# A minibinder for a peptidoglycan binding-like domain

This site asks a binder to reconcile two kinds of chemistry. Loops rich in leucine and proline present greasy side chains and exposed backbone, while a nearby helix presents positively charged arginines. The target is the peptidoglycan binding-like domain-containing protein of Sinirhodobacter populi, and the binder is a 64-residue miniprotein with four strands and a helix. Every verdict on binding, like every structure, comes from computation rather than measurement.

Target sequence: MIPMPLRLPLAGLVLASSLAGCASAPVARGPGPQSLVAELHRGTPPEAPDQCAGTVEVSGSSRWFSSLCTKDLTPEMILPLQRALAARGDYEGAPDGRPGARTDAAVLAYQSARGLPSAVLSTRAAQQMGLIPWRD

Starting design: QDGDWEEVYFKEDKDGNYIKILANRSEFIVIIYYYRKNRYREEVYRFEDERDLEYFLEQLKEEQ

Predicted structure:
């Protein structure tokens, strides 16, 4: 089960103004947009009940990638996903917590720009957007 | 890999829950440590883009 960031008991511990003030002139760190190409694997995905996968065709070859499972895409996950995509300019309209074509298109846009042309939300993209914790 | 991690933010409440942010030249690490159901839990988030860190912190504030 993917932990929900919406349930953190840390009210009052986040002081946005000191970090936001320092970052008012945005300075990108790292080599640019975080690529998702390394998430594409050859062969067949693992057959495990808590591991889900999507597939894409790349240069005539099928590749798979780790994805969130459909059962984990609850409104409590979809709403922050839509907000994260809207903040990046990929989601049109008001975040409403509902699955649908706008959410699919936004995920596709985000991932396609990073080398993973799929509307199926990858685990790595979710980690990049801070929707789930980092795991090795 | 350079190992020059700097703690750029730390806040702890009276119950021992905390948020810590580390940075180096290339990335940020957020460590959230909290007590729930008789055990401490640790969540780690990593961002290479400062804008992603900012979005995450704004999202975290909204959850409160």
């Amino acid at each position: 089960m993917i932990p929900m960031p919406l349930r953190l008991p840390l009210a009052g511990l986040v002081l946005a103004s000191s970090l936001a003030g320092c970052a008012s002139a945005p300075v990108a760190r790292g080599p640019g947009p975080q690529s998702l190409v390394a998430e594409l694997h050859r062969g067949t995905p693992p057959e495990a009940p808590d591991q889900c996968a999507g597939t894409v065709e790349v240069s005539g070859s099928s590749r798979w990638f780790s994805s969130l499972c459909t059962k984990d895409l609850t409104p409590e996950m979809i709403l922050p996903l839509q907000r994260a995509l809207a903040a990046r300019g990929d989601y049109e309209g008001a975040p409403d917590g509902r699955p649908g074509a706008r959410t699919d298109a936004a995920v596709l846009a985000y991932q396609s720009a990073r080398g993973l042309p799929s509307a199926v939300l990858s685990t790595r993209a979710a980690q990049q957007m801070g929707l789930i914790p980092w795991r090795d | 890999q350079d190992g020059d991690w700097e703690e750029v933010y730390f806040k702890e409440d009276k119950d021992g829950n905390y948020i810590k942010i580390l940075a180096n030249r290339s990335e940020f690490i957020v460590i959230i440590y909290y007590y729930r159901k008789n055990r401490y839990r640790e969540e780690v988030y990593r961002f290479e883009d400062e804008r992603d860190l900012e979005y995450f912190l704004e999202q975290l504030k909204e959850e409160q």

Each round mutates the best design so far, called the reference. Residues belong to the binder unless assigned to the target.

Round 1. Ser26→Lys/Ile32→Lys/Glu54→Phe/Lys61→Gln gives a poorer predicted binder that cannot be placed reliably on the target. In the starting design, Ile32 on the third strand rests against target Leu10, and helical Lys61 against target Val14. Ser26 only grazes target Arg29, and Glu54 has no lasting partner. Putting a charge beside the target's leucine is a plausible fault, though the mutations cannot be separated. The starting design remains the reference.

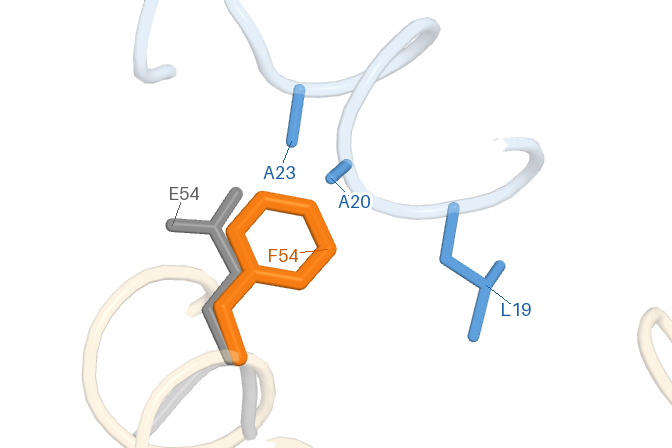
Glu54→Phe is overlaid on the earlier pose near target Leu19, Ala20 and Ala23, with the old side chain gray, the new one orange and target residues blue. Each close-up shows one of several predicted models, with close polar atoms joined by dashes; only those that persist from model to model count as bonds in the text.

Round 2. Glu62→Arg leaves predicted binding about the same and is not kept. The glutamate, on the helix, only brushes target Arg83, so there is probably little attraction to lose. The arginine brings a like charge close to that residue, and Gln64 loses contact with target Ala11, at no evident net cost.

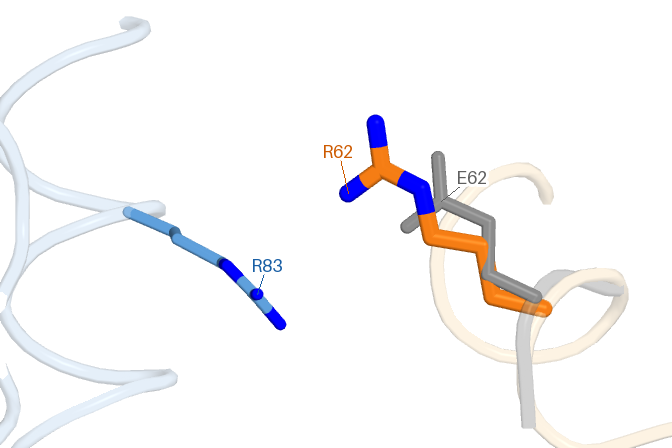
Glu62→Arg is shown beside target Arg83, with the old binder overlaid on the new pose.

Round 3. Trp5→Phe/Glu48→Ala/Glu50→Lys/Gln59→Glu is computed to be favorable and becomes the reference. On the helix, Gln59 hardly reaches target Pro80 and Arg83, whereas Glu59 forms a salt bridge with that arginine. Position 50, previously without a partner, now lies against target Cys22 and Ala23 and hydrogen-bonds to the cysteine's backbone. In the loops, Ala48 preserves the contact with target Gln34, and position 5 stays clear. Either helix mutation could account for the gain.

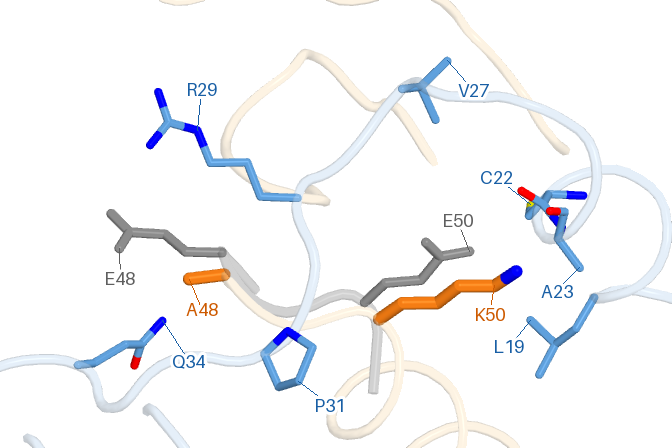
Glu50→Lys/Glu48→Ala is shown with target residues including Cys22, Ala23 and Gln34.

Round 4. With Val30→Ala, the design is expected to be a stronger binder, and the mutation is carried forward. Neither side chain at this third-strand position steadily touches the target. Elsewhere, Asn17 gains contact with target Pro9, and Lys50 stops packing against target Cys22. These small changes do not explain the improvement.

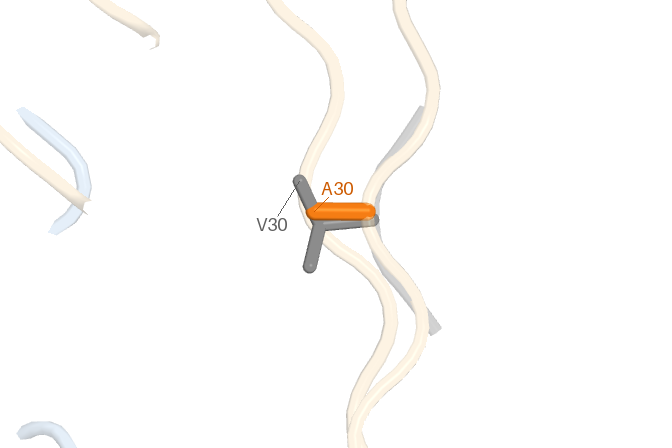
Val30→Ala is shown with no target residue near enough to draw.

Round 5. Ile19→Phe/Arg25→His/Arg36→Tyr/Arg41→Asn is computed to be strongly unfavorable and is dropped, with no dependable complex to inspect. In the reference, Ile19 on the second strand sits against target Leu10 and Leu13, and Arg41 against target Ile2, while Arg25 and Arg36 make only glancing contacts. A rigid phenyl ring may fit the leucines badly, but the loss of three arginines could matter too.

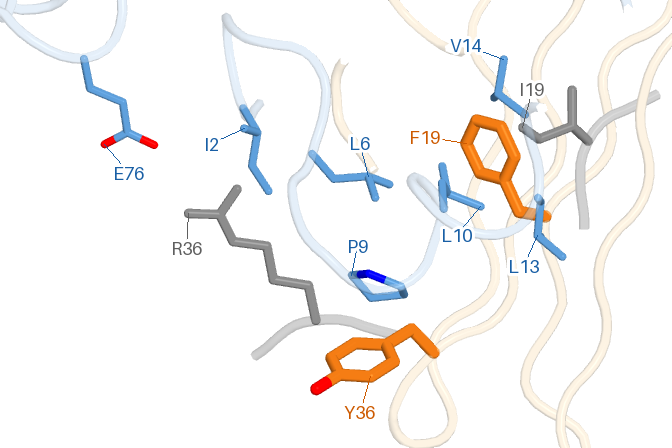
Ile19→Phe/Arg36→Tyr is overlaid on the earlier pose, with target residues including Ile2, Leu6, Leu10 and Leu13.

Round 6. Glu59→Gln yields a poorer predicted binder, so Glu59 stays. The neutral amide rests on target Pro80 but gives up the salt bridge to target Arg83. Glu62 picks up that arginine and Asp52 gains a hydrogen bond to target Gln34, apparently without making up the difference. This isolated reversal suggests that the charge at 59 contributes to the gain in round 3.

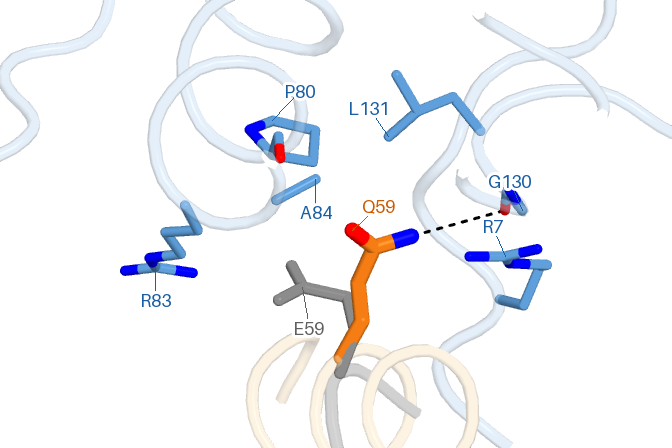
Glu59→Gln is shown with target residues including Pro80 and Arg83.

Round 7. Val8→Ile is computed to be roughly neutral, and the reference stands. On the first strand, valine skims target Cys22 and Ala25, and the larger isoleucine reaches target Pro26. Meanwhile Glu54 leaves target Leu19, and Glu63 loses its hold on target Pro5 and the backbone of target Arg7, which may offset the new packing.

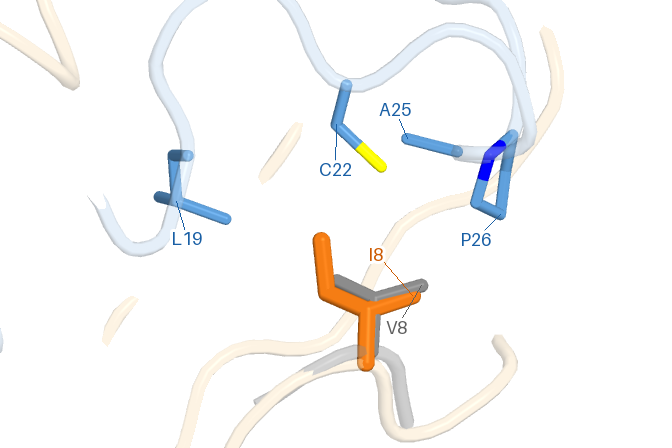
Val8→Ile is shown with target Leu19, Cys22, Ala25 and Pro26.

Round 8. Lys11→Arg/Ala30→Val/Arg36→Glu/Glu59→Gln is expected to make a much weaker binder and is set aside. No reliable pose emerges. In the reference, Lys11 lies against target Leu13, and Arg36 grazes target Ile2 and Leu6. The set undoes both Ala30 and the salt-bridging Glu59, which probably explains part of the loss, while the share of the other two mutations is unknown.

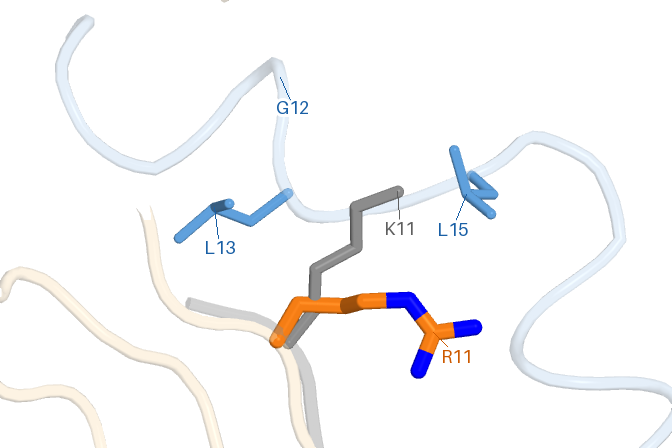
Lys11→Arg is overlaid on the earlier pose beside target Gly12, Leu13 and Leu15.

Round 9. Asp4→Gly makes no appreciable difference to predicted binding and is not adopted. This loop position has no steady partner before or after, consistent with its tolerating the loss of a side chain. Elsewhere, Leu60 gains target Arg7 as Phe28 loses target Val27.

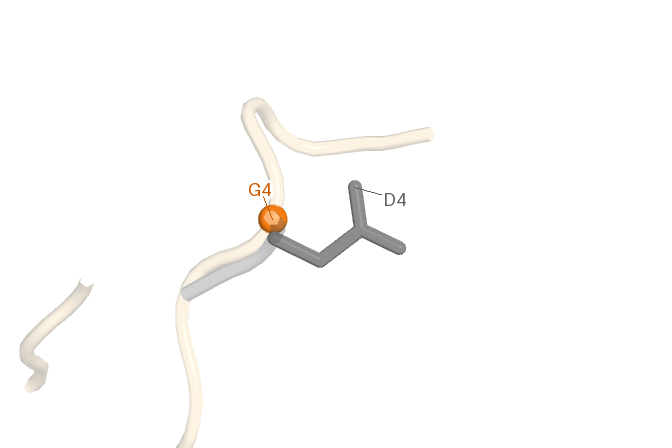
Asp4→Gly is shown without any target residue in drawing range.

Round 10. Tyr9→Lys produces a far poorer predicted binder, with no trustworthy placement, so the tyrosine stays. From the first strand, Tyr9 hydrogen-bonds to the backbone of target Leu13 and leans on target Ser18. A flexible, charged lysine probably cannot replace a ring that offers both a flat surface and a well-positioned hydroxyl.

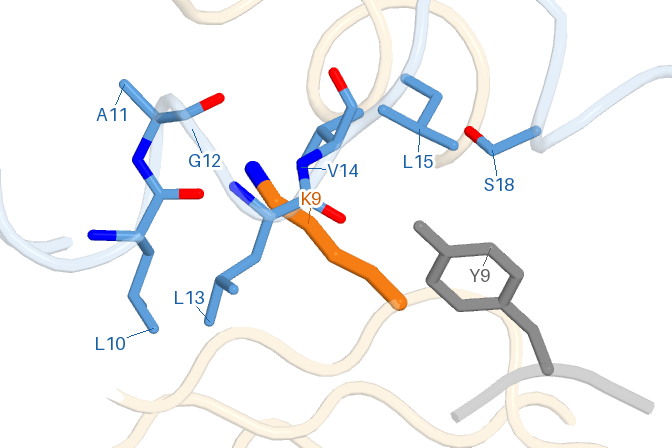
Tyr9→Lys is overlaid on the earlier pose, with target residues including Leu13, Leu15 and Ser18.

Round 11. Asp2→Ser/Asp49→Thr/Arg51→Lys gives a better predicted binder, which takes over as the reference. None of these positions, two in loops and one on the helix, steadily contacts the target in either design. The new contacts arise elsewhere: Lys50 meets target Leu19, Leu60 meets target Arg7, and Asp52 hydrogen-bonds to target Gln34. The effect appears indirect and cannot be assigned to one mutation.

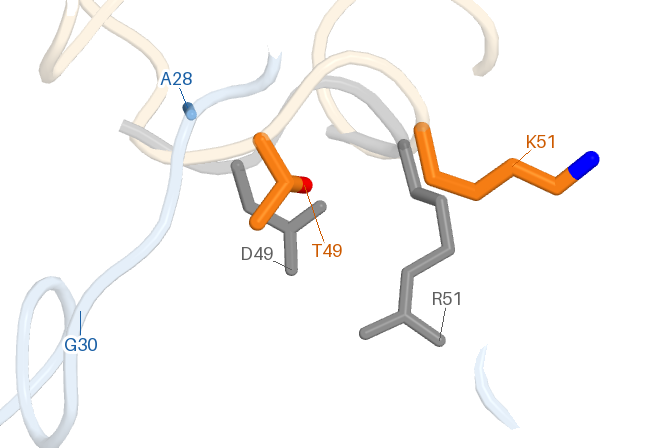
Asp49→Thr/Arg51→Lys is shown with target Ala28 and Gly30.

Round 12. Glu12→Lys is computed to be severely unfavorable and is discarded. The variant has no convincing pose, although Glu12, on the first strand, only brushes target Leu13 in the reference. The contacts do not account for so large an effect from this charge reversal.

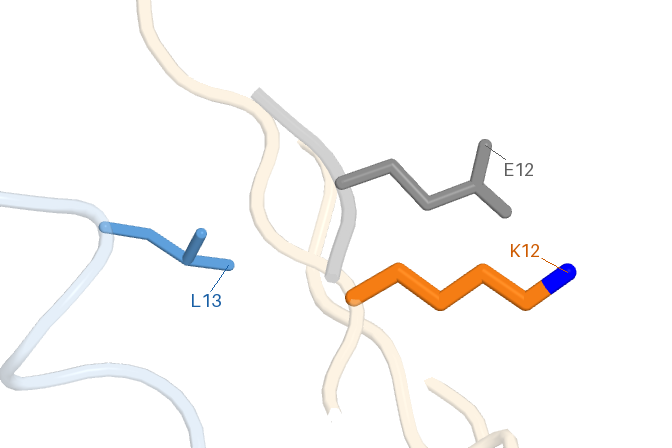
Glu12→Lys is overlaid on the earlier pose beside target Leu13.

Round 13. Glu62→Arg, applied to the current reference, is expected to give a stronger binder and is kept. Glu62 has no steady contact here, whereas Arg62 lies against target Arg83 despite their like charges. Phe56 also gains target Gly130, while Lys50 and Leu53 lose target Leu19. Arginines can stack when a carboxylate tempers their repulsion, so Glu59, absent in round 2, may explain why the same mutation is neutral there and helpful here.

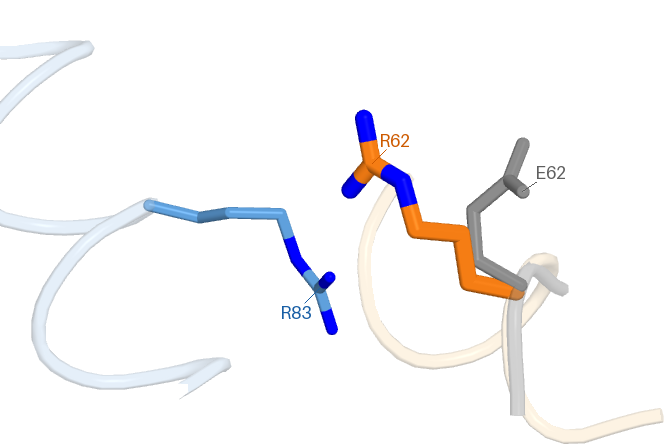
Glu62→Arg is shown with target Arg83.

Round 14. Glu63→Arg is computed to be favorable and joins the reference. At the end of the helix, Glu63 holds target Arg7 through packing, a salt bridge and a hydrogen bond to its backbone. Arg63 instead lies on target Pro3 and pairs backbone to backbone with target Leu6, though its charge comes near target Arg83. The pose shifts, bringing Ile32, Tyr34 and Arg36 onto target Leu8, Leu6 and Met4, respectively, while contacts with target Val14 and Val27 lapse. The new fit of the target's N-terminal segment along the sheet seems to outweigh the lost salt bridge.

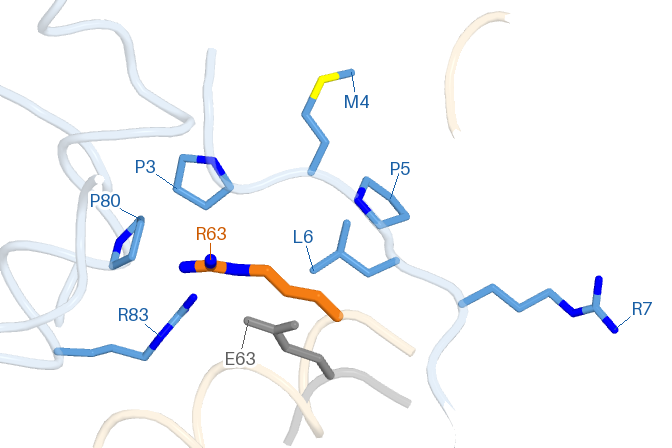
Glu63→Arg is shown with target residues including Pro3, Leu6, Arg7 and Arg83.

Round 15. After Tyr55→Ala, the design is a much poorer predicted binder, and the reference is unchanged. Tyr55 reaches from the helix to cover target Ala87 and Arg88 and hydrogen-bonds to the backbone of the former. Ala55 scarcely reaches target Ala87, and as the pose shifts, Ala48 loses target Pro33 and Lys61 loses target Leu10 and Leu13. The tyrosine appears to anchor the binder against the target's helix.

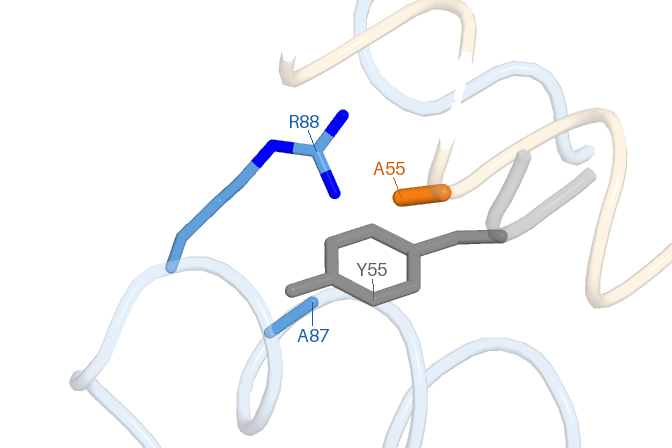
Tyr55→Ala is shown with target Ala87 and Arg88.

Round 16. Glu12→Asp/Asn17→Leu/Gln64→Tyr is computed to be unfavorable and is not retained. The terminal Gln64 hydrogen-bonds to the backbone of target Leu6 and Leu8 and nestles against target Leu8 and Leu10, while Glu12 and Asn17 make only marginal contacts. None of the replacements engages the target steadily. The pose shifts, and Tyr9, Ile19 and Ile32 lose their packing on target leucines. Losing Gln64 is the most visible explanation, but this round does not isolate it.

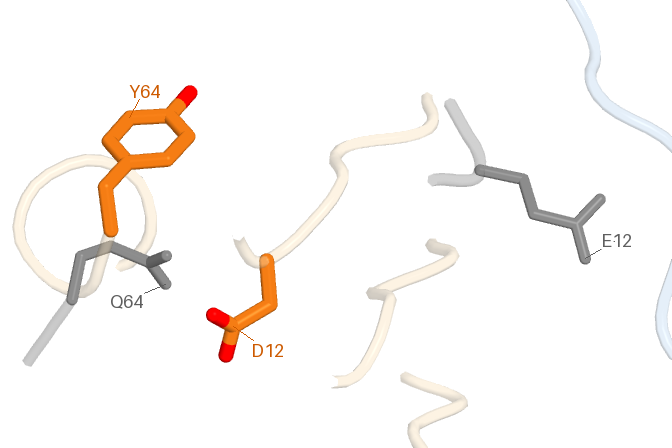
Gln64→Tyr/Glu12→Asp is shown with the old binder overlaid on the new pose and no target residue near enough to draw.

Round 17. Tyr45→Ala/Asp52→Glu/Gln64→Ala is expected to leave a far weaker binder, and the variant, lacking a reliable pose, is dropped. Tyr45, on the fourth strand, covers target Gly130, Ile132 and Pro133. Asp52 forms a salt bridge with target Arg88 and a hydrogen bond with target Gln34, and Gln64 holds the target's N-terminal loop. The alanines remove packing surface and the longer acid may misplace its charge, so any of the three could contribute.

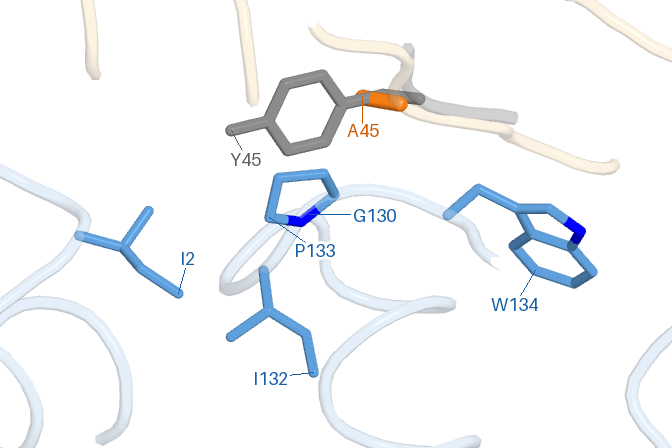
Tyr45→Ala is overlaid on the earlier pose, with target residues including Gly130, Ile132, Pro133 and Trp134.

Round 18. Asn17→Phe makes a poorer predicted binder, so the asparagine remains. On the second strand, Asn17 lightly touches target Arg7, Leu8 and Pro9. Phe17 finds no lasting contact, and the binder adopts a different pose. As with leucine in round 16, a larger hydrophobic residue gains no packing, suggesting that a small polar one suits this edge better.

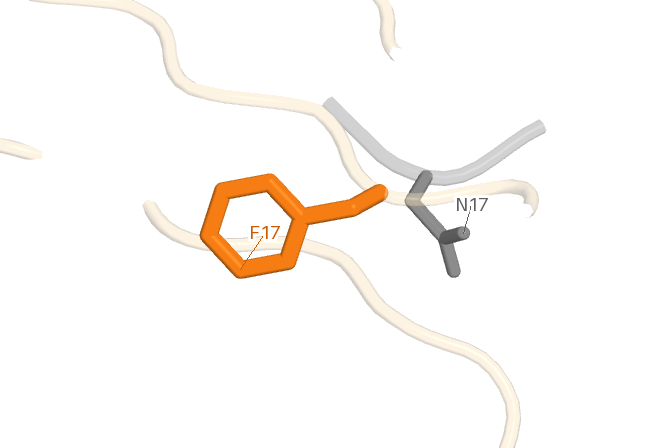
Asn17→Phe is shown with the old binder overlaid on the new pose and no target residue in drawing range.

Round 19. Arg62→Asp is computed to be unfavorable, and Arg62 stays. The short aspartate makes no steady contact where the arginine lies against target Arg83, and Glu59 also loses its packing on target Pro80. Together with the glutamate comparisons, this suggests that reach and packing count for more at 62 than opposite charge, at least in this background.

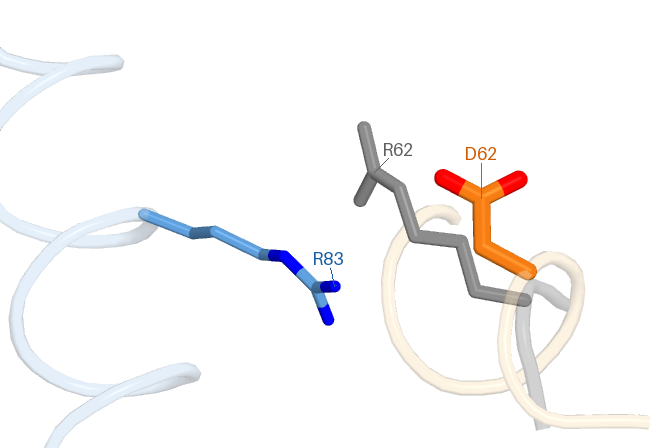
Arg62→Asp is shown with target Arg83.

The best design overall is the one from round 14, a far better predicted binder than the start, with a confidently modelled interface. It carries Asp2→Ser/Trp5→Phe/Val30→Ala/Glu48→Ala/Asp49→Thr/Glu50→Lys/Arg51→Lys/Gln59→Glu/Glu62→Arg/Glu63→Arg.

Final design: QSGDFEEVYFKEDKDGNYIKILANRSEFIAIIYYYRKNRYREEVYRFATKKDLEYFLEELKRRQ

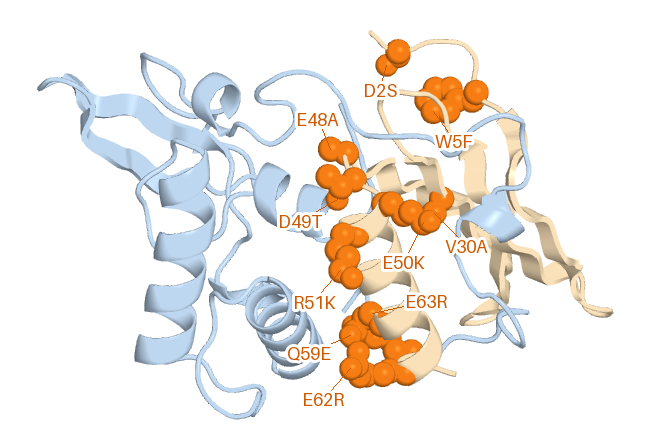
The final complex is shown with the target pale blue, the binder pale orange and side chains that differ from the start as orange spheres.

Against the target's arginine-bearing helix, the predictions favor a tyrosine at 55 flanked by acids, with Asp52 facing target Arg88 and Glu59 facing target Arg83. Tyr55 and Glu59 are each supported by a single mutation. In that setting, arginines are favored at 62 and 63 despite the nearby positive charge, as is alanine at 30, away from the interface.

For the target's leucine-rich N-terminal segment, the models favor an aromatic and aliphatic surface built from Tyr9, Ile19, Ile32, Tyr34, Leu53, Leu57 and Leu60, with Arg36, Lys61, Arg63 and Gln64 hydrogen-bonding to the target's backbone. At the target's C-terminal loop, Tyr45 supplies a broad ring and Val44 pairs with the backbone of target Trp134. Most of these assignments rest on modelled contacts or combined mutations and are less certain.

The predictions argue against trimming Tyr55, neutralizing Glu59, or placing lysine at 9 or 12, phenylalanine at 17 or aspartate at 62. They favor a binder that covers the target's leucines, satisfies its exposed backbone and puts acids where they can actually reach an arginine.